# A minibinder against an archaeal DUF4070 protein

The starting design was an 81-residue minibinder against a DUF4070 domain-containing protein from a Thermoplasmata archaeon.

Target sequence: MDGANKKHNRVEEYESTIKKIKKHGMIINASFIFGFDEDTPDIFDATIKTIEKWDIDMAEFHILTPFPGTRLYDRLKKEGRILTEEWDKYTTATVVFQPKNMSPQELFEGTRKVAKSFYTIPKIIKRTIKAFKVTKDLSIALFVLLRNLRYRERYKRQFNF

Starting design: DDDDVMVLVVRQDPFLGRRLVADIFPASSADDDDIIEVIALLQKAASDDDDATKVFVVKISKKDSDDDLDRLLDEIRRRFR

Co-folded model of the target and the binder:
């Protein structure tokens, strides 16, 4: 039961923190980075379930990118895990390294799955309506709508969906 | 036991005027040094596209109290006035 307790406590803790930030009148963008060594293919479905519980206005989904000049890049290069030196691909939109606990294809497809799940038109509409109900401010609702549509177009292009 | 860290980045958006955007980074499965380095690079890339000139980066741990978080969020909001 310890594992279930720890998992429940963690989701509840982030949810309450997110509510506190919203209470201070902020628009919330949740930025996720996939591909750390501890990540397994299960992370993607777990993320989809978790973010459905969070009161956030938008999200960004990044693929871990070991930019040249960072300690992460030096470590991954020393481990023989850098897949390309085409620096144009170092954008968080493609997989440029060999993940430890999944394949490059699993990392790309899993990230696509999360982005596609989050940015359906019905879910964008729901977030927009909630933003208006919470703030009573049409300009905030318009901002949320337009940024969600901008991010949807970005991810449709990035992941071809 | 500081593994449960959320990185909070607070910024302005030109469309929103005084209302702030909070970027949250759930840091549950990453080395602190790696995630801070990646977040810094993501923020640098974003500022090239957006006119966001003020940024606050704060680590929030689960041992921070509710009052500590409220005080922090109030202080951040004051710094954007």
């Amino acid at each position: 039961m310890d594992g279930a307790n720890k998992k429940h406590n963690r989701v509840e803790e982030y949810e309450s923190t997110i509510k506190k930030i919203k209470k201070h009148g902020m628009i919330i963008n949740a930025s996720f980075i996939f591909g750390f060594d501890e990540d397994t293919p299960d992370i993607f479905d777990a993320t989809i379930k978790t973010i459905e519980k969070w009161d956030i206005d938008m999200a960004e989904f990044h693929i871990l990118t070991p930019f040249p000049g960072t300690r992460l890049y030096d470590r991954l290069k020393k481990e023989g895990r850098i897949l390309t030196e085409e620096w144009d691909k170092y954008t968080t939109a493609t997989v440029v390294f060999q993940p430890k606990n999944m394949s490059p294809q699993e990392l790309f497809e899993g990230t696509r799955k999360v982005a596609k799940s989050f940015y359906t038109i019905p879910k964008i509409i729901k977030r927009t309506i909630k933003a208006f109900k919470v703030t009573k401010d049409l300009s905030i609702a318009l901002f949320v709508l337009l940024r969600n549509l901008r991010y949807r177009e970005r991810y449709k292009r990035q992941f071809n969906f | 036991d500081d593994d449960d860290v959320m990185v909070l980045v607070v910024r302005q958006d030109p469309f929103l005027g005084r209302r702030l955007v909070a970027d949250i980074f759930p840091a549950s499965s990453a080395d602190d040094d790696d995630i801070i380095e990646v977040i810094a690079l993501l923020q640098k890339a974003a500022s090239d596209d957006d006119d966001a000139t003020k940024v606050f980066v704060v680590k929030i741990s689960k041992k921070d109290s509710d009052d500590d978080l409220d005080r922090l969020l109030d202080e951040i909001r004051r710094r954007f006035r």

The binder's second strand paired through backbone hydrogen bonds with target Ile27, Asn29 and Ser31. Its second helix lay against target Lys20 and His24, its acidic first helix approached target Arg71 and Arg75, and a loop covered target Phe143. All structures and binding outcomes here were computed, not measured.

## The paired strand and flanking helices

The first candidate combined Phe15Tyr, Phe25Val, Ala27Val and Asp70Ser. In the binder, Phe15 had touched target Leu142 and Phe143, Phe25 target Ser31, and Asp70 target Lys20 and His24; Ala27 had made little contact. It ranked worse than the start. Although Val27's backbone bonded to target Tyr14, Tyr15 lost its hydrophobic contacts and Ser70 lacked the salt bridge to target Lys20, both plausible costs.

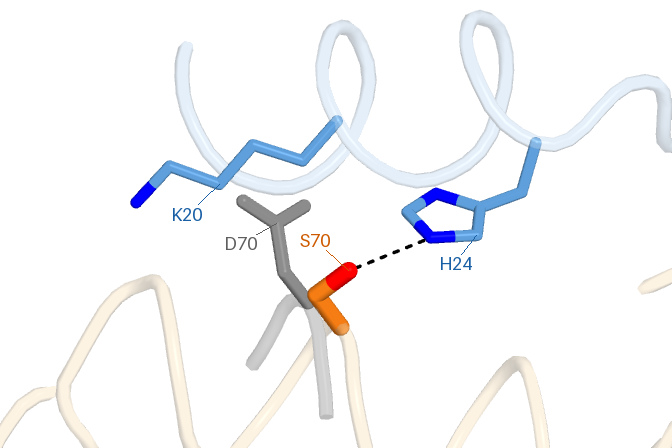
Asp70Ser beside target Lys20 and His24, with the old side chain gray, the new one orange and target residues blue. Dashes in these pictures mark polar contacts in a single prediction; the text goes by what most predictions agree on, which may be fewer bonds.

Next came Asp4Leu, Phe15Gln and Asp23Leu, replacing an acid near target Glu13, the loop's aromatic ring and a hydrogen-bond partner of target Asn29. Predicted affinity was far lower. The binder could not be placed reliably, so no contacts explained the drop.

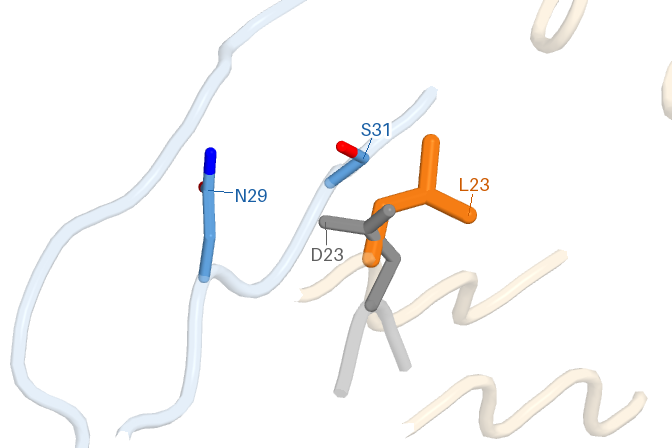
Asp23Leu with target Asn29 and Ser31.

Ser29Asp, Glu37Gln and Arg77Lys altered a serine grazing target Arg10 and Glu38, a glutamate against target Thr70 and Arg71, and an arginine against target His24 and Met26. The ranking hardly moved. Gln37 lost steady contact and Asp29 faced a like charge, while Lys77 kept the bond to target His24's backbone; the losses were apparently tolerable.

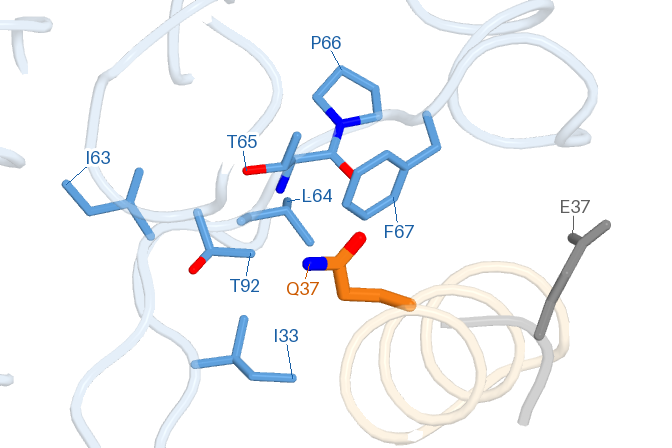
Glu37Gln near target Pro66 and Phe67, with the old binder overlaid on the new pose.

Asp23Gln was then paired with Arg77Lys, changing the partners of target Asn29 and His24. This candidate ranked better and became the best design so far. Gln23 hydrogen-bonded to target Ser31 and Glu60, and Lys77 added a bond to target His24. A longer, neutral amide probably suited the neighborhood of that glutamate, though neither change was tested alone.

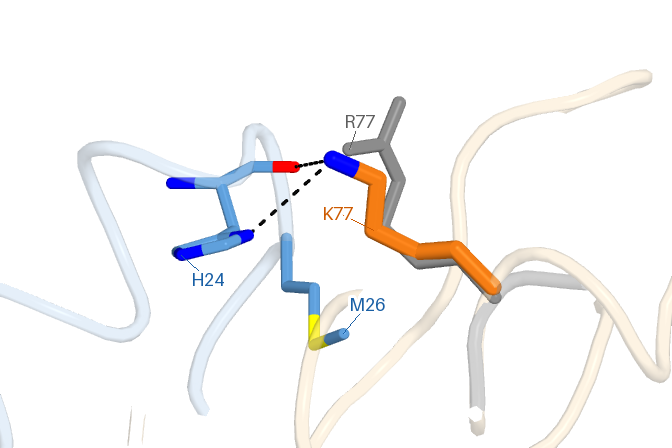
Arg77Lys with target His24 and Met26.

Asp70Thr and Leu73Ala replaced the acid paired with target Lys20 and a leucine nestled among target Lys20, Ile21, His24 and Met26. The pair was predicted to bind far more weakly. Both new residues touched only target His24, suggesting an underfilled hydrophobic patch as well as a lost charge pair.

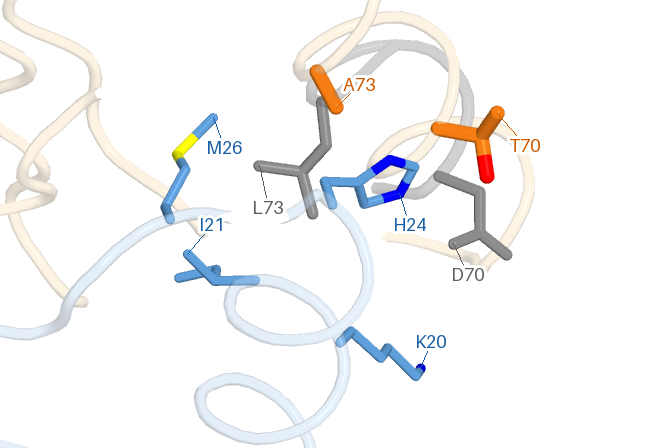
Leu73Ala and Asp70Thr with target Lys20, Ile21, His24 and Met26.

## The acidic stretch and neighboring surfaces

Ser29Gly, Ala30Leu and Asp34Glu involved little existing contact: Ser29 had brushed target Glu38, Asp34 had brushed target Phe36, and Ala30 had no steady partner. Predicted affinity was higher, and all three were carried forward. Leu30 and Glu34 both settled against target Phe36, and Glu34 formed a salt bridge with target Arg75. Covering the ring and pairing charges may have outweighed repulsion from nearby target acids.

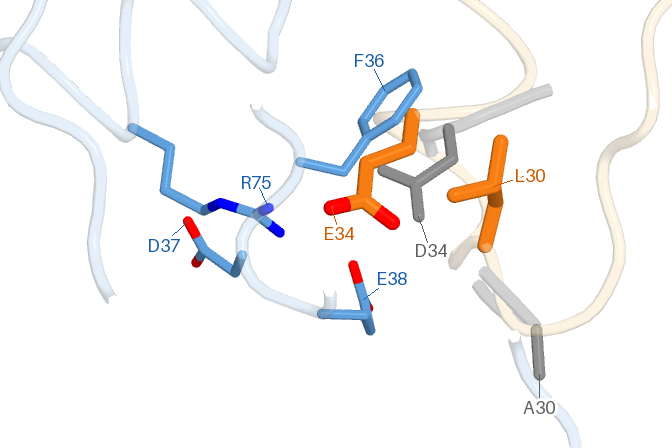
Asp34Glu and Ala30Leu with target Phe36, Asp37, Glu38 and Arg75.

Asp1Gly and Asp31Ser removed a free terminal acid and one lying near target Glu38 and Arg75. The candidate ranked about level and was not kept. Ser31 gave up an attraction and a repulsion together, which perhaps cancelled.

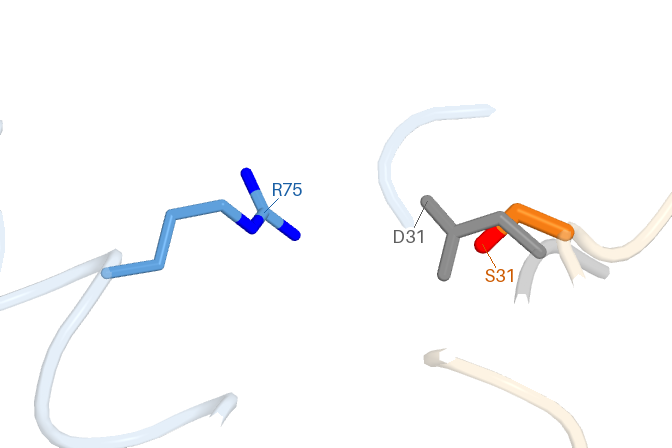
Asp31Ser with target Arg75.

Val10Asp, Asp32Ser and Asp74Glu followed. The old residues had, respectively, skimmed target Met26, skimmed target Arg71 and hydrogen-bonded to target His24. Together the changes were expected to hurt greatly. Glu74 kept its bond, but the other two had no steady contact, and binder Asp13 lost its salt bridge to target Arg147. Aspartate, a poor strand former, may have unsettled the first strand.

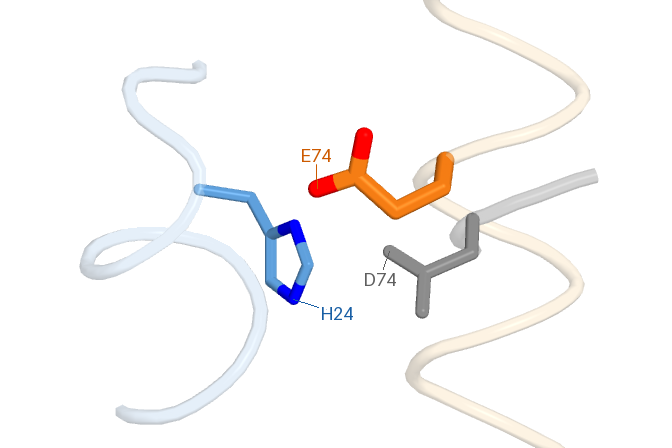
Asp74Glu with target His24.

Another candidate carried Val5Met, Gly29Glu, Asp33Arg and Leu41Phe. Val5's backbone had bonded to target Tyr14, Gly29 had grazed target Glu38, Asp33 had paired with target Arg71 and Arg75, and Leu41 had touched target Ile33 and His62. It ranked far worse. Phe41 reached more of the target, but Met5 lost the backbone bond and Arg33 put positive charge beside target Arg71, a likely penalty.

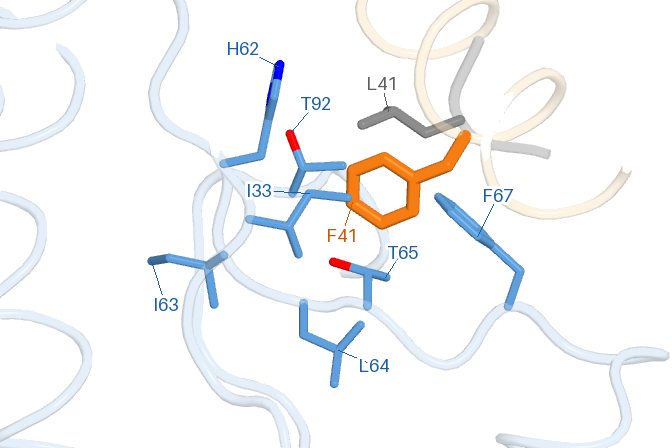
Leu41Phe with target Ile33, His62, Phe67 and Thr92.

## The hydrophobic loop, strands and first helix

Leu16Met and Asp70Gln changed a leucine on target Phe143 and the acid against target Lys20 and His24. Weaker binding was predicted. Met16 added target Ile140, but binder Phe15 lost its packing and Gln70 left target Lys20; either loss could have mattered.

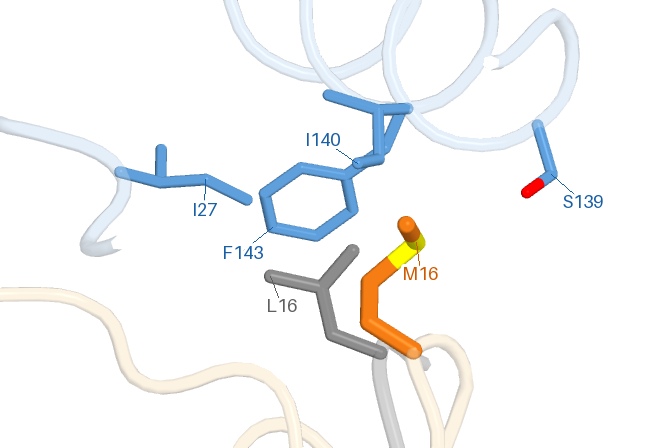
Leu16Met with target Ile27, Ser139, Ile140 and Phe143.

Leu8Tyr and Phe15Leu replaced a leucine without a steady target partner and the ring on target Leu142 and Phe143. Predicted affinity fell sharply. Tyr8 reached target Ile21, while Leu15 retained only target Phe143. Reduced loop coverage or crowding by the tyrosine might have been responsible.

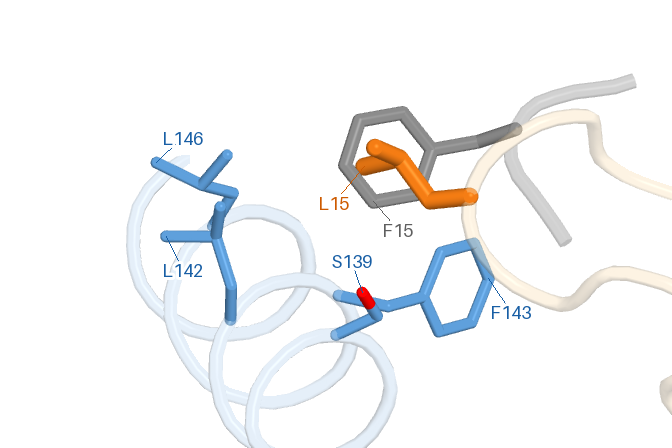
Phe15Leu with target Ser139, Leu142, Phe143 and Leu146.

Met6Phe, Phe25Ala, Ile35Arg and Ile36Glu came together. Met6 had touched target Thr17, Phe25 target Ser31 and Ile33, and the isoleucines little or nothing of the target. Predicted to bind more tightly, this became the best design so far. Phe6 added target Tyr14 and Glu36 formed a salt bridge with target Arg71, while Ala25 kept target Ser31 and Arg35 found no steady partner. Aromatic packing and complementary charge plausibly both contributed.

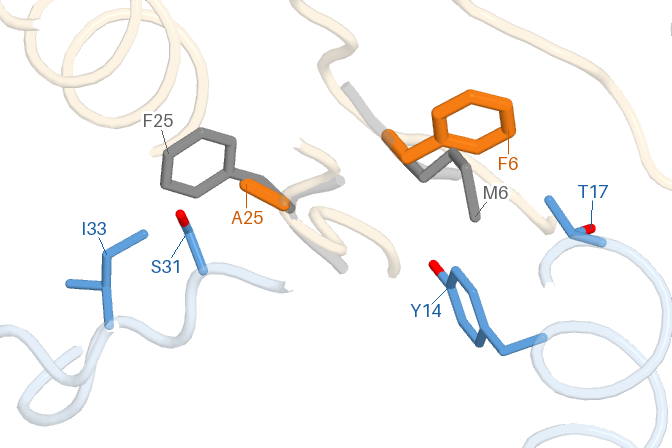
Phe25Ala and Met6Phe with target Tyr14, Thr17, Ser31 and Ile33.

The next set was Leu16Val, Glu34Leu, Glu37Ile and Leu41Phe. Leu16 had rested on target Phe143 and Leu41 on target Ile33, His62 and Phe67; Glu34 had paired with target Arg75, and Glu37 had hydrogen-bonded to target Thr70. The set ranked worse. Val16 and Phe41 broadened their contacts, but probably not enough to repay the glutamates' lost polar bonds.

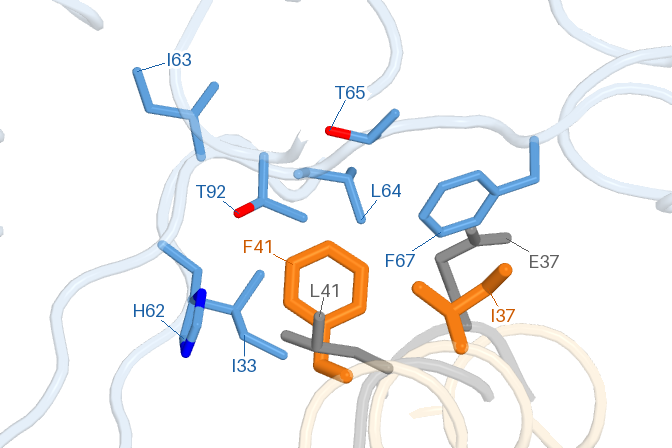
Leu41Phe and Glu37Ile with target Ile33, His62, Phe67 and Thr92.

## The second helix and strand side chains

Arg11Val, Leu16Gln and Leu73Lys replaced an arginine near target Arg147, the leucine on target Phe143 and the leucine against target Ile21 and Met26. Predicted affinity was much lower. The binder shifted: Val11 met target Phe143, Gln16 left it, and Lys73 only bonded to target His24's backbone. Polar side chains seemed ill suited to these greasy patches.

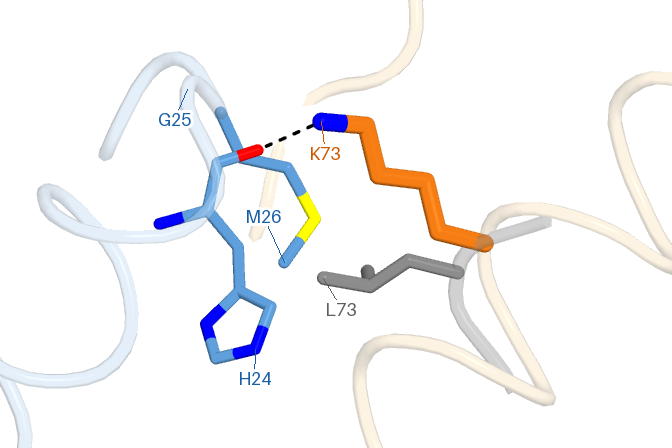
Leu73Lys with target His24, Gly25 and Met26, the old binder overlaid on the new pose.

Val21Leu, Gln23Arg, Leu73Gln and Asp74Met altered residues touching, respectively, the target's Phe143, its Ser31 and Glu60, its Met26 patch and, faintly, its His24. The combination ranked far worse. Arg23 paired with target Glu60 but approached target Arg147, and Gln73 touched only target His24. Lost hydrophobic packing was again a likely contributor.

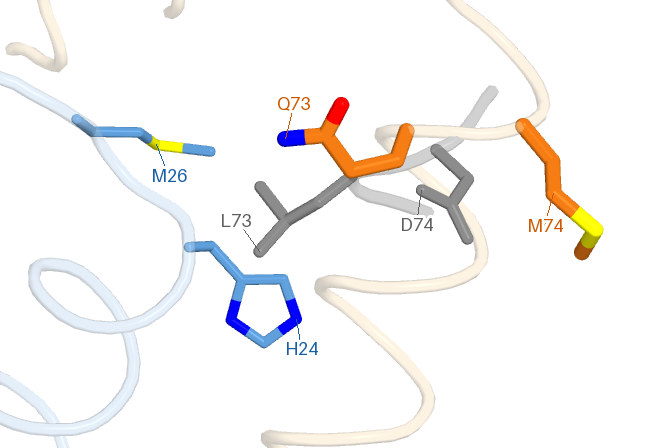
Leu73Gln and Asp74Met with target His24 and Met26, the old binder overlaid on the new pose.

Val21Ile and Lys44Arg enlarged a valine on target Phe143 and a lysine just reaching target Phe67. Predicted affinity was essentially unchanged, and neither was kept. Ile21 held the same partner and Arg44 leaned on target Phe67, apparently adding little.

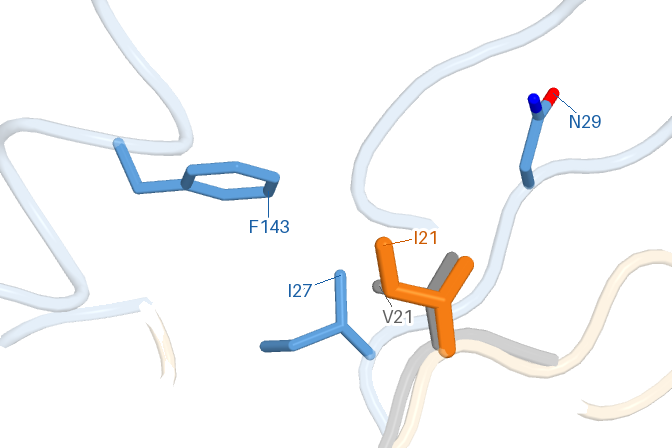
Val21Ile with target Ile27, Asn29 and Phe143.

## The whole interface

The best design overall ranked far better than the start, with a confidently predicted interface. It carried Met6Phe, Asp23Gln, Phe25Ala, Ser29Gly, Ala30Leu, Asp34Glu, Ile35Arg, Ile36Glu and Arg77Lys.

Final design: DDDDVFVLVVRQDPFLGRRLVAQIAPASGLDDDEREEVIALLQKAASDDDDATKVFVVKISKKDSDDDLDRLLDEIKRRFR

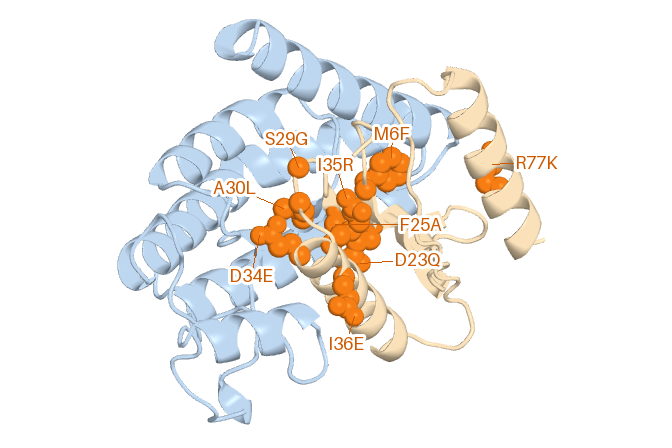
The final complex, with the target pale blue, the binder pale orange and changed side chains as orange spheres.

The predictions favored a binder whose residues 20 to 24 paired with the target's strand, with a neutral Gln23 reaching target Ser31 and Glu60. Around it they favored hydrophobic side chains: Leu73 on target Ile21 and Met26, Phe15 and Leu16 on target Phe143, Phe6 on target Tyr14, and Leu30 on target Phe36. Acids suited binder positions 33, 34 and 36, facing target Arg71 and Arg75, and position 70, facing target Lys20.

They disfavored candidates with a small or polar residue at binder position 73, a positive charge at 33, phenylalanine at 41, or replacements for Phe15, Leu16 or Asp70. Because changes always came in groups, each preference remained an inference.